The target is a PAS domain S-box protein from a Gammaproteobacteria bacterium: MNYSQEFENISDLIHNASVGIHFVNSDGIIIYANSTELEMLGYTEGEYIGHHTSEFQLEDHILCDMMTRLGQQETLKNYPAKVKAKQGVKYVLFNSTAYFKDEKFVHTRCFAADIYKPVYDAFVSHSEYFK

The starting binder is a nanobody: QVQLVESGGGLVQAGGSLRLSCAASGFTSSTGSMHWYRQAPGKEREWVAAISISDGSTHYADSVKGRFTISRDNAKNTVYLQMNSLKPEDTAVYYCNVFLLIDGYDYDDYWGQGTQVTVSS

Folding the sequences together gives this model.
């Protein structure tokens, strides 16, 4: 019997991923964030989890657009956004999907990569999301 | 066991003020946040304001910033929403929500029954 090496559980893998990860529920509340996201933004768990996403988004219309698309089961690829980190504005690319159970939205799966402002400007200039 | 009771709603003229209260019981809170949401007829429920249980910091939706103030009396475990300069578009049922972080993967969240605010033009 061939036996594969056991690897760590999925929760530990997600929590220690080198990209920021957070989940937002249907009420707009961040219900999970991995250590990389917390570190990237400079927040403790208590400052970030349990809080509404609009507390950290600088542009309400962008947050609204992302949540609307995810609620319609659209995948977000390299969606450029500005976020309010503890030390100031950060520029991120979101790569996000939504988890549905029994055809009901449960939460987002948001992957966040911090980027330099010139990279953000380039994505905004070429984005299909802002036409 | 956990109970949230909103009060202070009512009918008010545009430009007026109301103070909402949310009395919370049945839990010992240490990490999390308390929120106000509102829902107007035919619209989705929207977030209004939050106060952190952890550090007392406050946050507001753009539509209410500068007019509404959220505060908390820790001794009474009660959160308040002072609503000033009210407009007809503030008419809604206002809900209190408490989010309690248990650990990195588990949380409890609780909702009150709501209190009606009606702003006449």
């Amino acid at each position: 019997m061939n036996y594969s090496q056991e690897f760590e559980n999925i929760s530990d893998l997600i929590h220690n991923a080198s990209v920021g990860i957070h989940f937002v529920n249907s009420d707009g509340i961040i219900i999970y964030a991995n250590s990389t996201e917390l570190e990237m933004l400079g927040y403790t768990e208590g400052e970030y989890i349990g809080h509404h996403t609009s507390e950290f988004q600088l542009e309400d219309h962008i947050l609204c657009d992302m949540m609307t698309r995810l609620g319609q089961q659209e995948t977000l690829k390299n969606y450029p956004a500005k976020v309010k980190a503890k030390q100031g504005v950060k520029y991120v690319l979101f790569n996000s999907t939504a988890y549905f159970k029994d055809e009901k939205f449960v939460h987002t799966r948001c992957f966040a990569a911090d980027i330099y402002k010139p990279v953000y400007d380039a994505f905004v200039s070429h984005s299909e999301y802002f036409k | 066991q956990v109970q949230l009771v909103e009060s202070g709603g009512g009918l008010v003229q545009a430009g007026g003020s109301l103070r909402l209260s949310c009395a919370a019981s049945g839990f010992t809170s240490s990490t999390g946040s308390m929120h106000w949401y509102r829902q107007a007829p035919g619209k989705e429920r929207e977030w209004v304001a939050a106060i952190s249980i952890s550090d007392g910091s406050t946050h507001y939706a753009d539509s209410v910033k500068g007019r509404f103030t959220i505060s908390r009396d820790n001794a009474k475990n009660t959160v308040y929403l002072q609503m000033n300069s009210l407009k007809p578009e503030d008419t809604a049922v206002y809900y209190c929500n408490v989010f309690l972080l248990i650990d990195g993967y588990d949380y409890d969240d609780y909702w009150g029954q709501g209190t009606q605010v009606t702003v006449s033009s």

At the site, the nanobody's CDR3 loop lies against target Ile29, Ile31, Tyr32 and Ile49, and CDR1 hydrogen-bonds to the backbone of target Gly50. CDR2 and the framework meet a more polar area that includes target Asp27, His52 and Glu55. Numbering is sequential along each chain and follows no antibody scheme. All structures and binding effects here are computed predictions, not experimental findings.

Problem: In CDR3, Gly104 grazes target Tyr32 and Glu45, and Tyr107 rests on target Ile31. What do the mutations G104T and Y107F do?

Solution: They are predicted to weaken binding, so the starting design remains the running best. The mutant cannot be placed reliably on the target. Threonine may restrict a bend that glycine allows, or the tyrosine hydroxyl may matter.

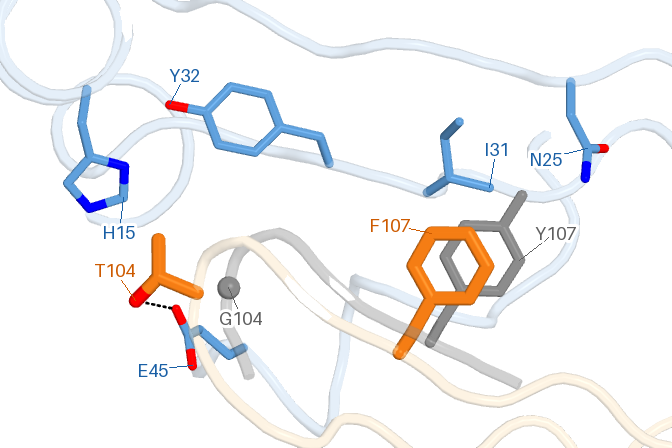
G104T and Y107F near target Ile31, Tyr32 and Glu45, with old side chains gray, new ones orange and target residues blue. Throughout, dashed lines are the polar contacts of just the one model drawn; some don't hold up in repeat predictions, and the text doesn't count them.

Problem: Asp55 in CDR2 sits near the like-charged target Glu47, while Phe99 in CDR3 covers target Ile29, Ile31, Ile49 and Gly50. How does D55G with F99L fare?

Solution: This pair is predicted to weaken binding greatly, and no dependable binding mode emerges. Any relief from charge repulsion may be outweighed by a looser CDR2 or by leucine covering less of the hydrophobic patch.

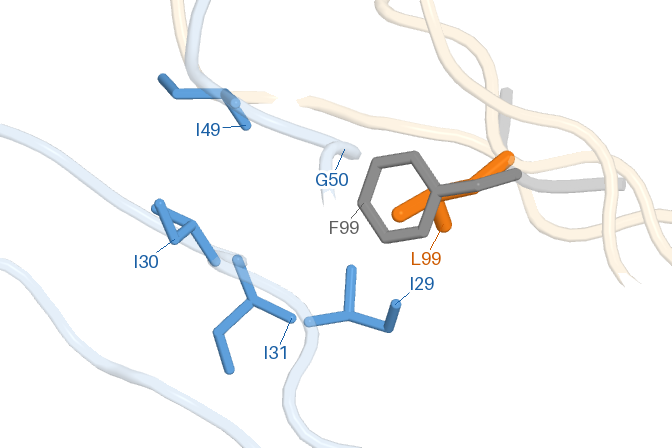
F99L beside target Ile29, Ile31, Ile49 and Gly50.

Problem: In CDR3, Leu101 contacts target Glu45 and Ile49. Tyr105 touches target Ser11 and Tyr32 and hydrogen-bonds to that serine's backbone. What follows from L101Y and Y105M?

Solution: The mutations are predicted to strengthen binding, and both enter the running best. Tyr101 keeps leucine's partners, Met105 trades target Ser11 for Phe23 while keeping Tyr32, and binder Phe99 loses target Ile49. Better nonpolar packing at either mutated position may repay the lost hydrogen bond.

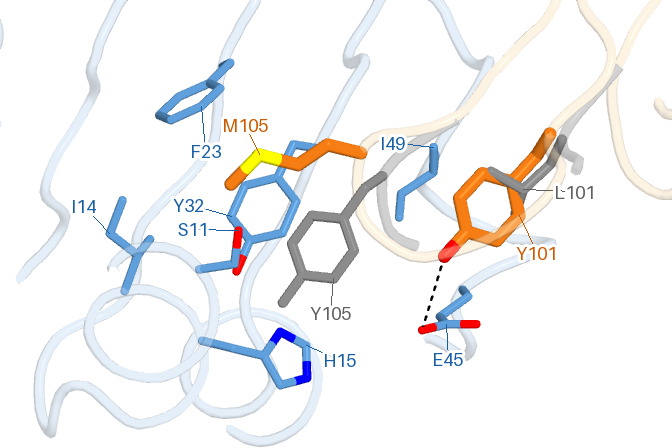
L101Y and Y105M among target Ser11, Phe23, Tyr32, Glu45 and Ile49.

Problem: His35 in CDR1 hydrogen-bonds to the backbone of target Gly50, and Ser52 in CDR2 brushes target Gly46 and His51. What happens with H35M and S52D?

Solution: Binding is predicted to weaken sharply, and the mutant's placement is uncertain. Methionine cannot replace histidine's hydrogen bond, and aspartate brings negative charge toward an acidic surface, so either could be responsible.

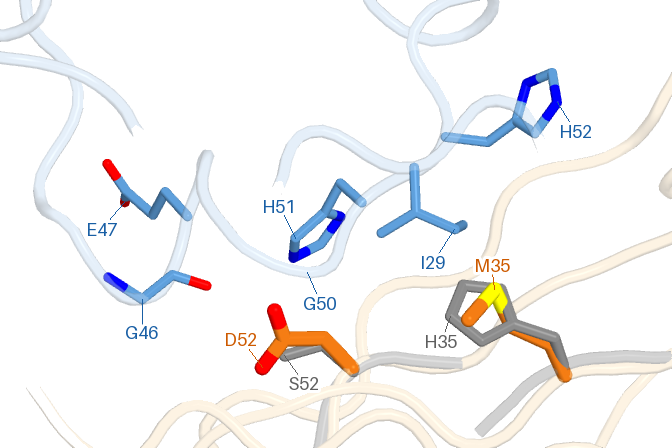
H35M and S52D overlaid on the earlier pose, near target Gly46, Gly50 and His51.

Problem: Binder Gly104 skims target Ile31 and Tyr32, and its neighbour Met105 lies against target Phe23 and Tyr32. What is the effect of G104L with M105N?

Solution: Together they are predicted to weaken binding greatly. Leu104 gains packing against target Tyr32, but Asn105 hardly reaches that ring and loses target Phe23. A short polar amide probably suits this aromatic patch poorly, though replacing glycine may also cost something.

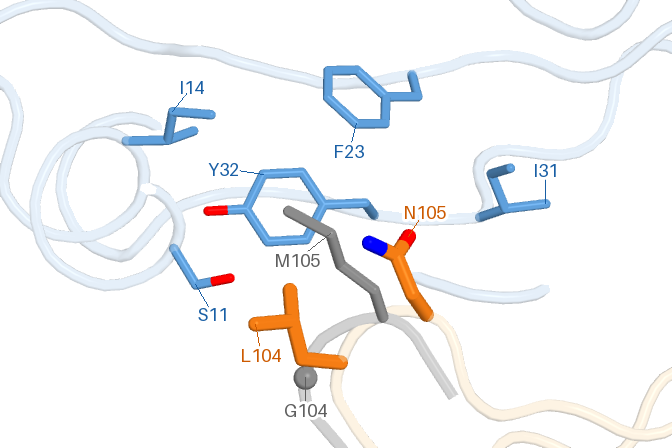
G104L and M105N beside target Phe23, Ile31 and Tyr32.

Problem: The running best still has Met105 against target Phe23 and Tyr32. What does M105F do alone?

Solution: It is predicted to strengthen binding and is carried forward. Phe105 keeps both aromatic partners and adds target Ser11, while binder His35 gains contact with target Ile29. A rigid, nonpolar ring plausibly fills this patch better than a flexible methionine.

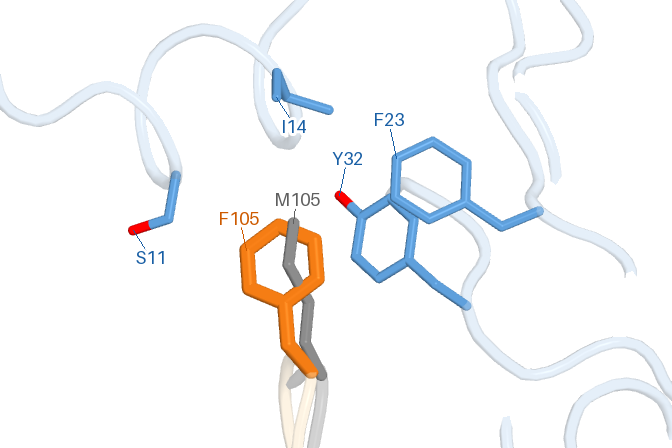
M105F among target Ser11, Ile14, Phe23 and Tyr32.

Problem: In CDR3, Phe105 now touches target Ser11, Phe23 and Tyr32, while Asp109 lies near another acid, target Asp27. Where do F105S and D109I lead?

Solution: The prediction is much weaker binding. The nanobody sits differently, with Ser105 just reaching target Gln72 and Ile109 against target Asp60 and Cys64. Losing the ring may release CDR3 from its patch, although the two mutations' effects cannot be separated.

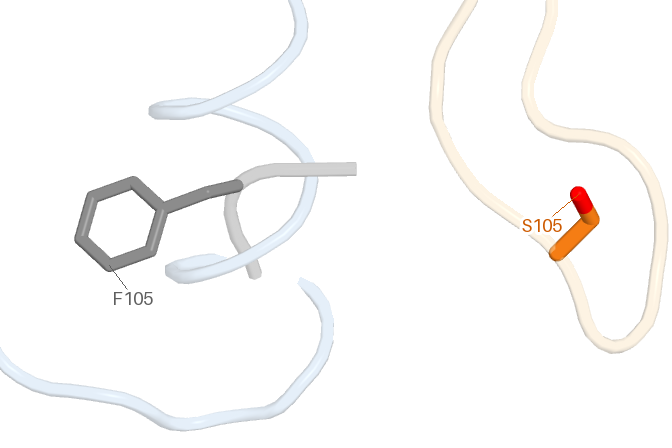
F105S, with the old binder overlaid on the new pose and no target residue close enough to draw.

Problem: Gly32 in CDR1 only brushes target His51, and Ile53 in CDR2 has no consistent target partner. Do G32R and I53F matter?

Solution: They are predicted to strengthen binding, and both join the running best. Arg32 merely grazes target Gly46 and His51, and Phe53 finds no lasting partner, so their own contacts do not explain the gain. The nanobody shifts, however. Its Thr31 meets target Glu47 and makes a backbone hydrogen bond to target His51, against which binder Ser33 now rests. Binder Ser33 and Tyr37 lose their hydrogen bonds to the target backbone, and binder His35 leaves target Ile29. The benefit may come from this reseating of CDR1.

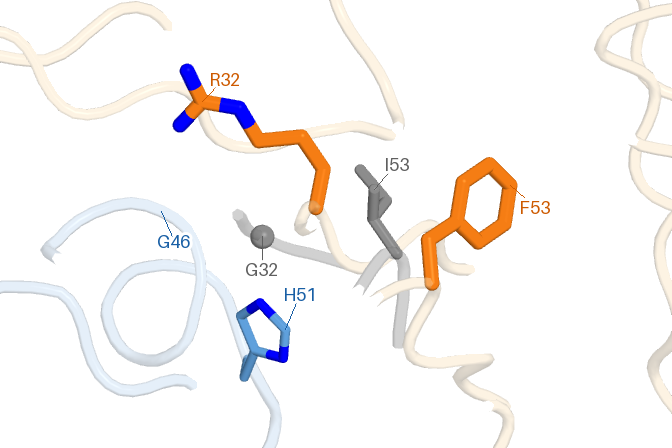
G32R and I53F with target Gly46 and His51, the old binder overlaid on the new pose.

Problem: Binder Ser52 now hydrogen-bonds to target Glu55, and binder Gly104 lightly touches target Ser11 and Tyr32. How do S52L and G104Y fare?

Solution: This combination is predicted to weaken binding severely. Leu52 contacts target His51, while Tyr104 lies against target His15 and Tyr32 and hydrogen-bonds to the histidine. Yet the pose shifts, the serine's bond is gone, and binder Thr31 and Ser33 lose their hold on target His51. These losses may outweigh the additions.

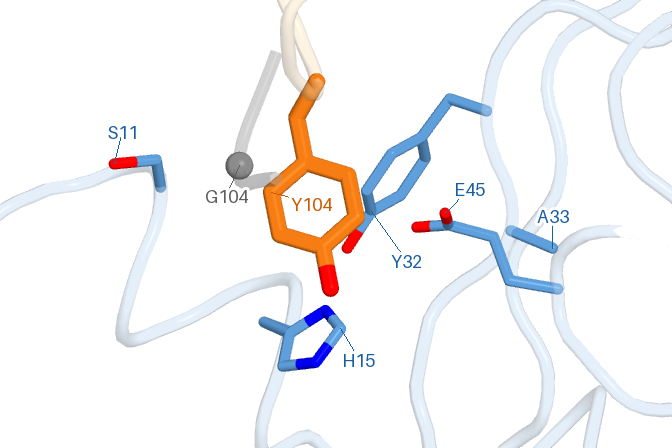
G104Y near target Ser11, His15 and Tyr32.

Problem: Ser33 in CDR1 rests against target His51. What does S33R bring?

Solution: Binding is predicted to weaken greatly. Arg33 hydrogen-bonds to target His51 and forms a salt bridge with target Glu55, but the nanobody moves. Its Thr31 loses target Glu47 and His51, and its Glu44 loses a salt bridge to target Lys104. Arginine is probably too large to preserve the fit, however attractive its own contacts look.

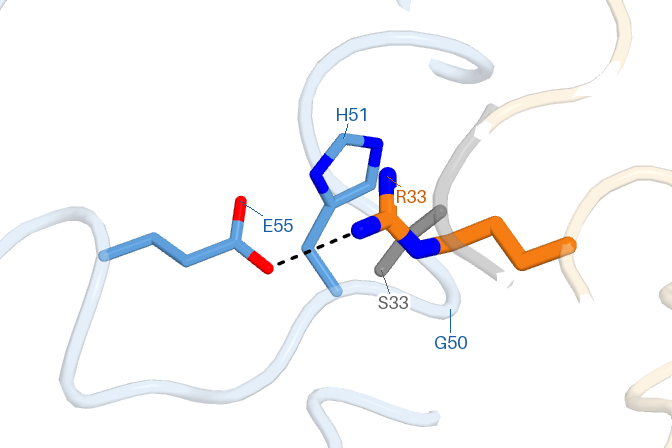
S33R beside target Gly50, His51 and Glu55.

Problem: Ser57 in CDR2 grazes target Glu55, and Tyr101 in CDR3 spans target Tyr32, Glu45 and Ile49. What comes of S57G with Y101S?

Solution: The pair is predicted to weaken binding substantially. The pose shifts, and neither new residue keeps a stable target contact. Lost aromatic packing is one possible cause, and a more flexible CDR2 is another.

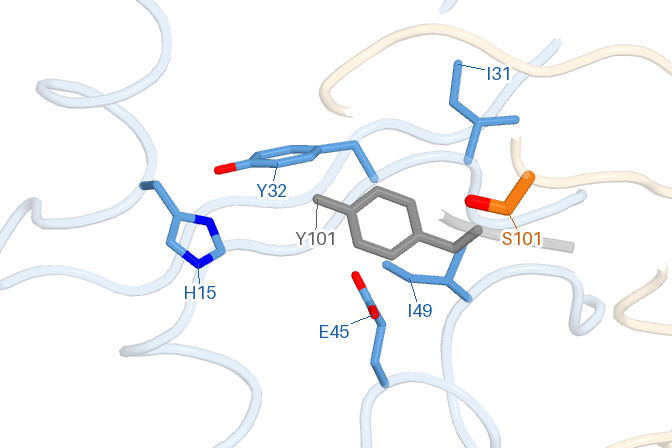
Y101S with target Tyr32, Glu45 and Ile49.

Problem: Binder His35 and Ser52 hydrogen-bond to the target's Gly50 backbone and Glu55, respectively. What about H35Y with S52G?

Solution: Far weaker binding is predicted, with no trustworthy placement to inspect. Glycine removes the serine hydroxyl, and tyrosine may be too long to reproduce histidine's bond, so both polar links could be lost.

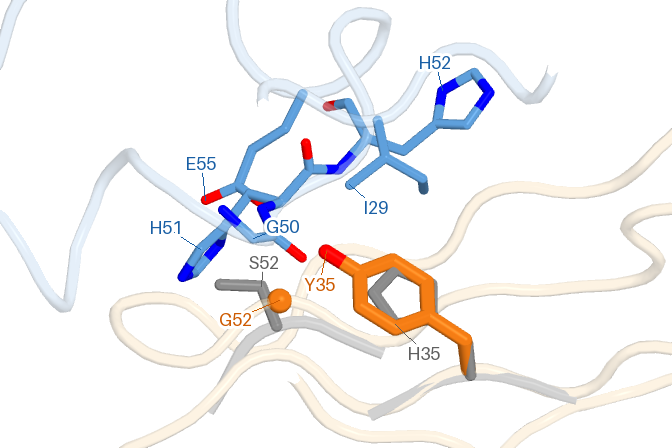
H35Y and S52G overlaid on the earlier pose, near target Gly50, His51 and Glu55.

Problem: Ser57 in CDR2 and Ile102 in CDR3 make only glancing contact, with target Glu55 and Glu45 respectively. How does binding respond to S57H and I102W?

Solution: It is predicted to weaken sharply. Neither larger side chain settles on the target, and the nanobody shifts, with its Thr31 losing target Glu47 and His51. The cost seems indirect, perhaps arising from altered loop shape.

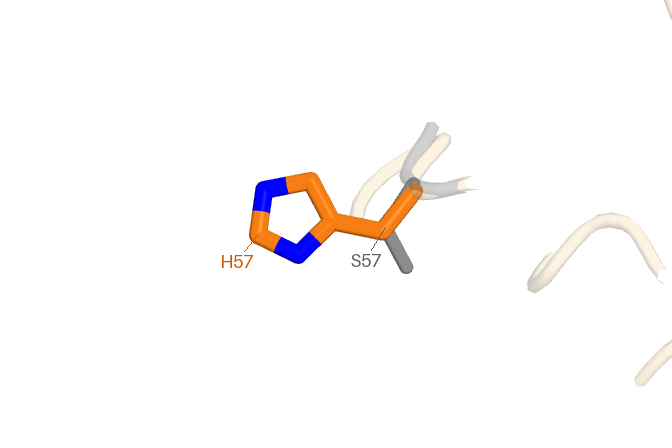
S57H, with the old binder overlaid on the new pose and no target residue within drawing range.

Problem: With binder Ser57 just reaching target Glu55, what does S57G do by itself?

Solution: This single mutation is predicted to weaken binding greatly. The pose shifts, and binder Ser33 and Tyr37 regain their earlier hydrogen bonds while binder Thr31 loses its contacts. Serine may help CDR2 hold a shape that supports the favored pose. The earlier result for S57G with Y101S therefore cannot be pinned on Y101S.

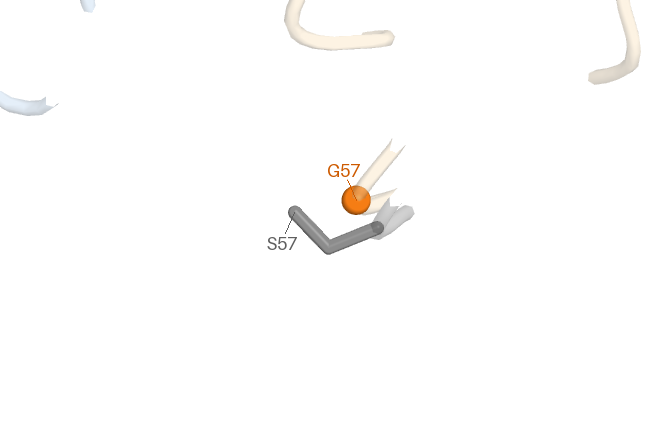
S57G, with the old binder overlaid on the new pose and no target residue near enough to show.

Problem: Binder Asp55 now lies near the like-charged target Glu55, and binder Tyr101 contacts target Tyr32, Glu45 and Ile49. What results from D55E and Y101W?

Solution: These mutations are predicted to weaken binding by a wide margin. The new glutamate forms a salt bridge with target Lys84 but remains near target Glu55. Trp101 keeps target Glu45 and Ile49 and loses Tyr32. The bulkier ring may fit less well, or the longer acid may suffer more repulsion.

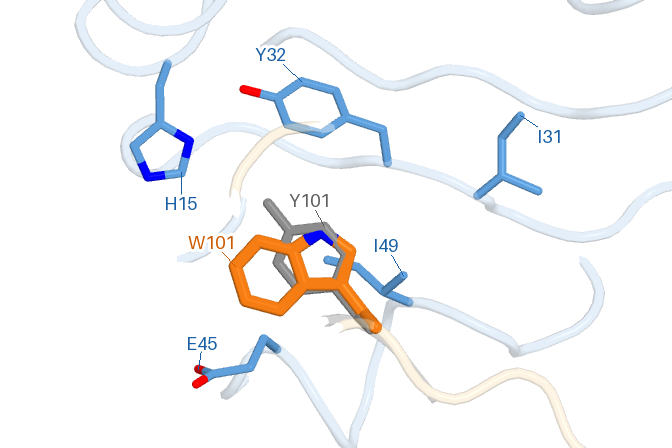
Y101W among target Tyr32, Glu45 and Ile49.

The overall best design carries G32R, I53F, L101Y and Y105F, has a confidently modelled interface, and is predicted to bind far more strongly than the start: QVQLVESGGGLVQAGGSLRLSCAASGFTSSTRSMHWYRQAPGKEREWVAAISFSDGSTHYADSVKGRFTISRDNAKNTVYLQMNSLKPEDTAVYYCNVFLYIDGFDYDDYWGQGTQVTVSS

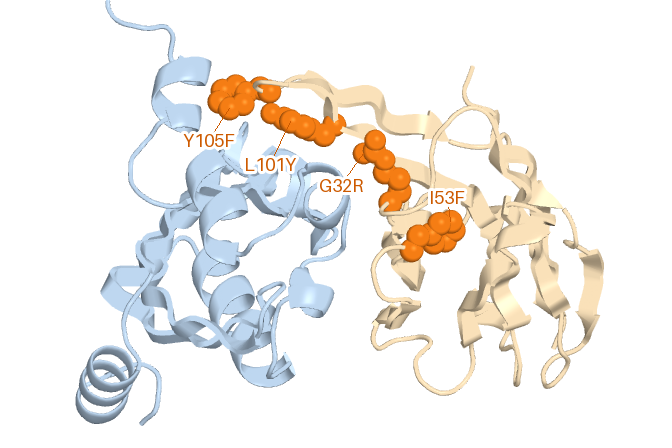
The final complex, with the target pale blue, the binder pale orange and side chains that differ from the start as orange spheres.

Against this target, the predictions favor an aromatic CDR3. The clearest case is Phe105, against target Ser11, Ile14, Phe23 and Tyr32. Binder Phe99 covers target Ile31, Ile49 and Gly50, and binder Tyr101 covers target Tyr32, Glu45 and Ile49, though support for both comes only from paired mutations.

Along target Gly50 to Glu55, the predictions favor modestly sized polar side chains, namely binder Thr31, Ser33, His35, Ser52 and His59. Framework Tyr37 and Trp47 rest on target Asp27, while binder Glu44 and Lys65 pair with target Lys104 and Asp60. Binder Ser57 and the pair Arg32 and Phe53 are favored despite little direct contact.

The changes to avoid are arginine at binder position 33, glycine at 57 and, less certainly, small polar residues at 105 or replacements for Gly104, His35 and Ser52. A new hydrogen bond or salt bridge is no assurance of stronger predicted binding when the rest of the interface must move to accommodate it.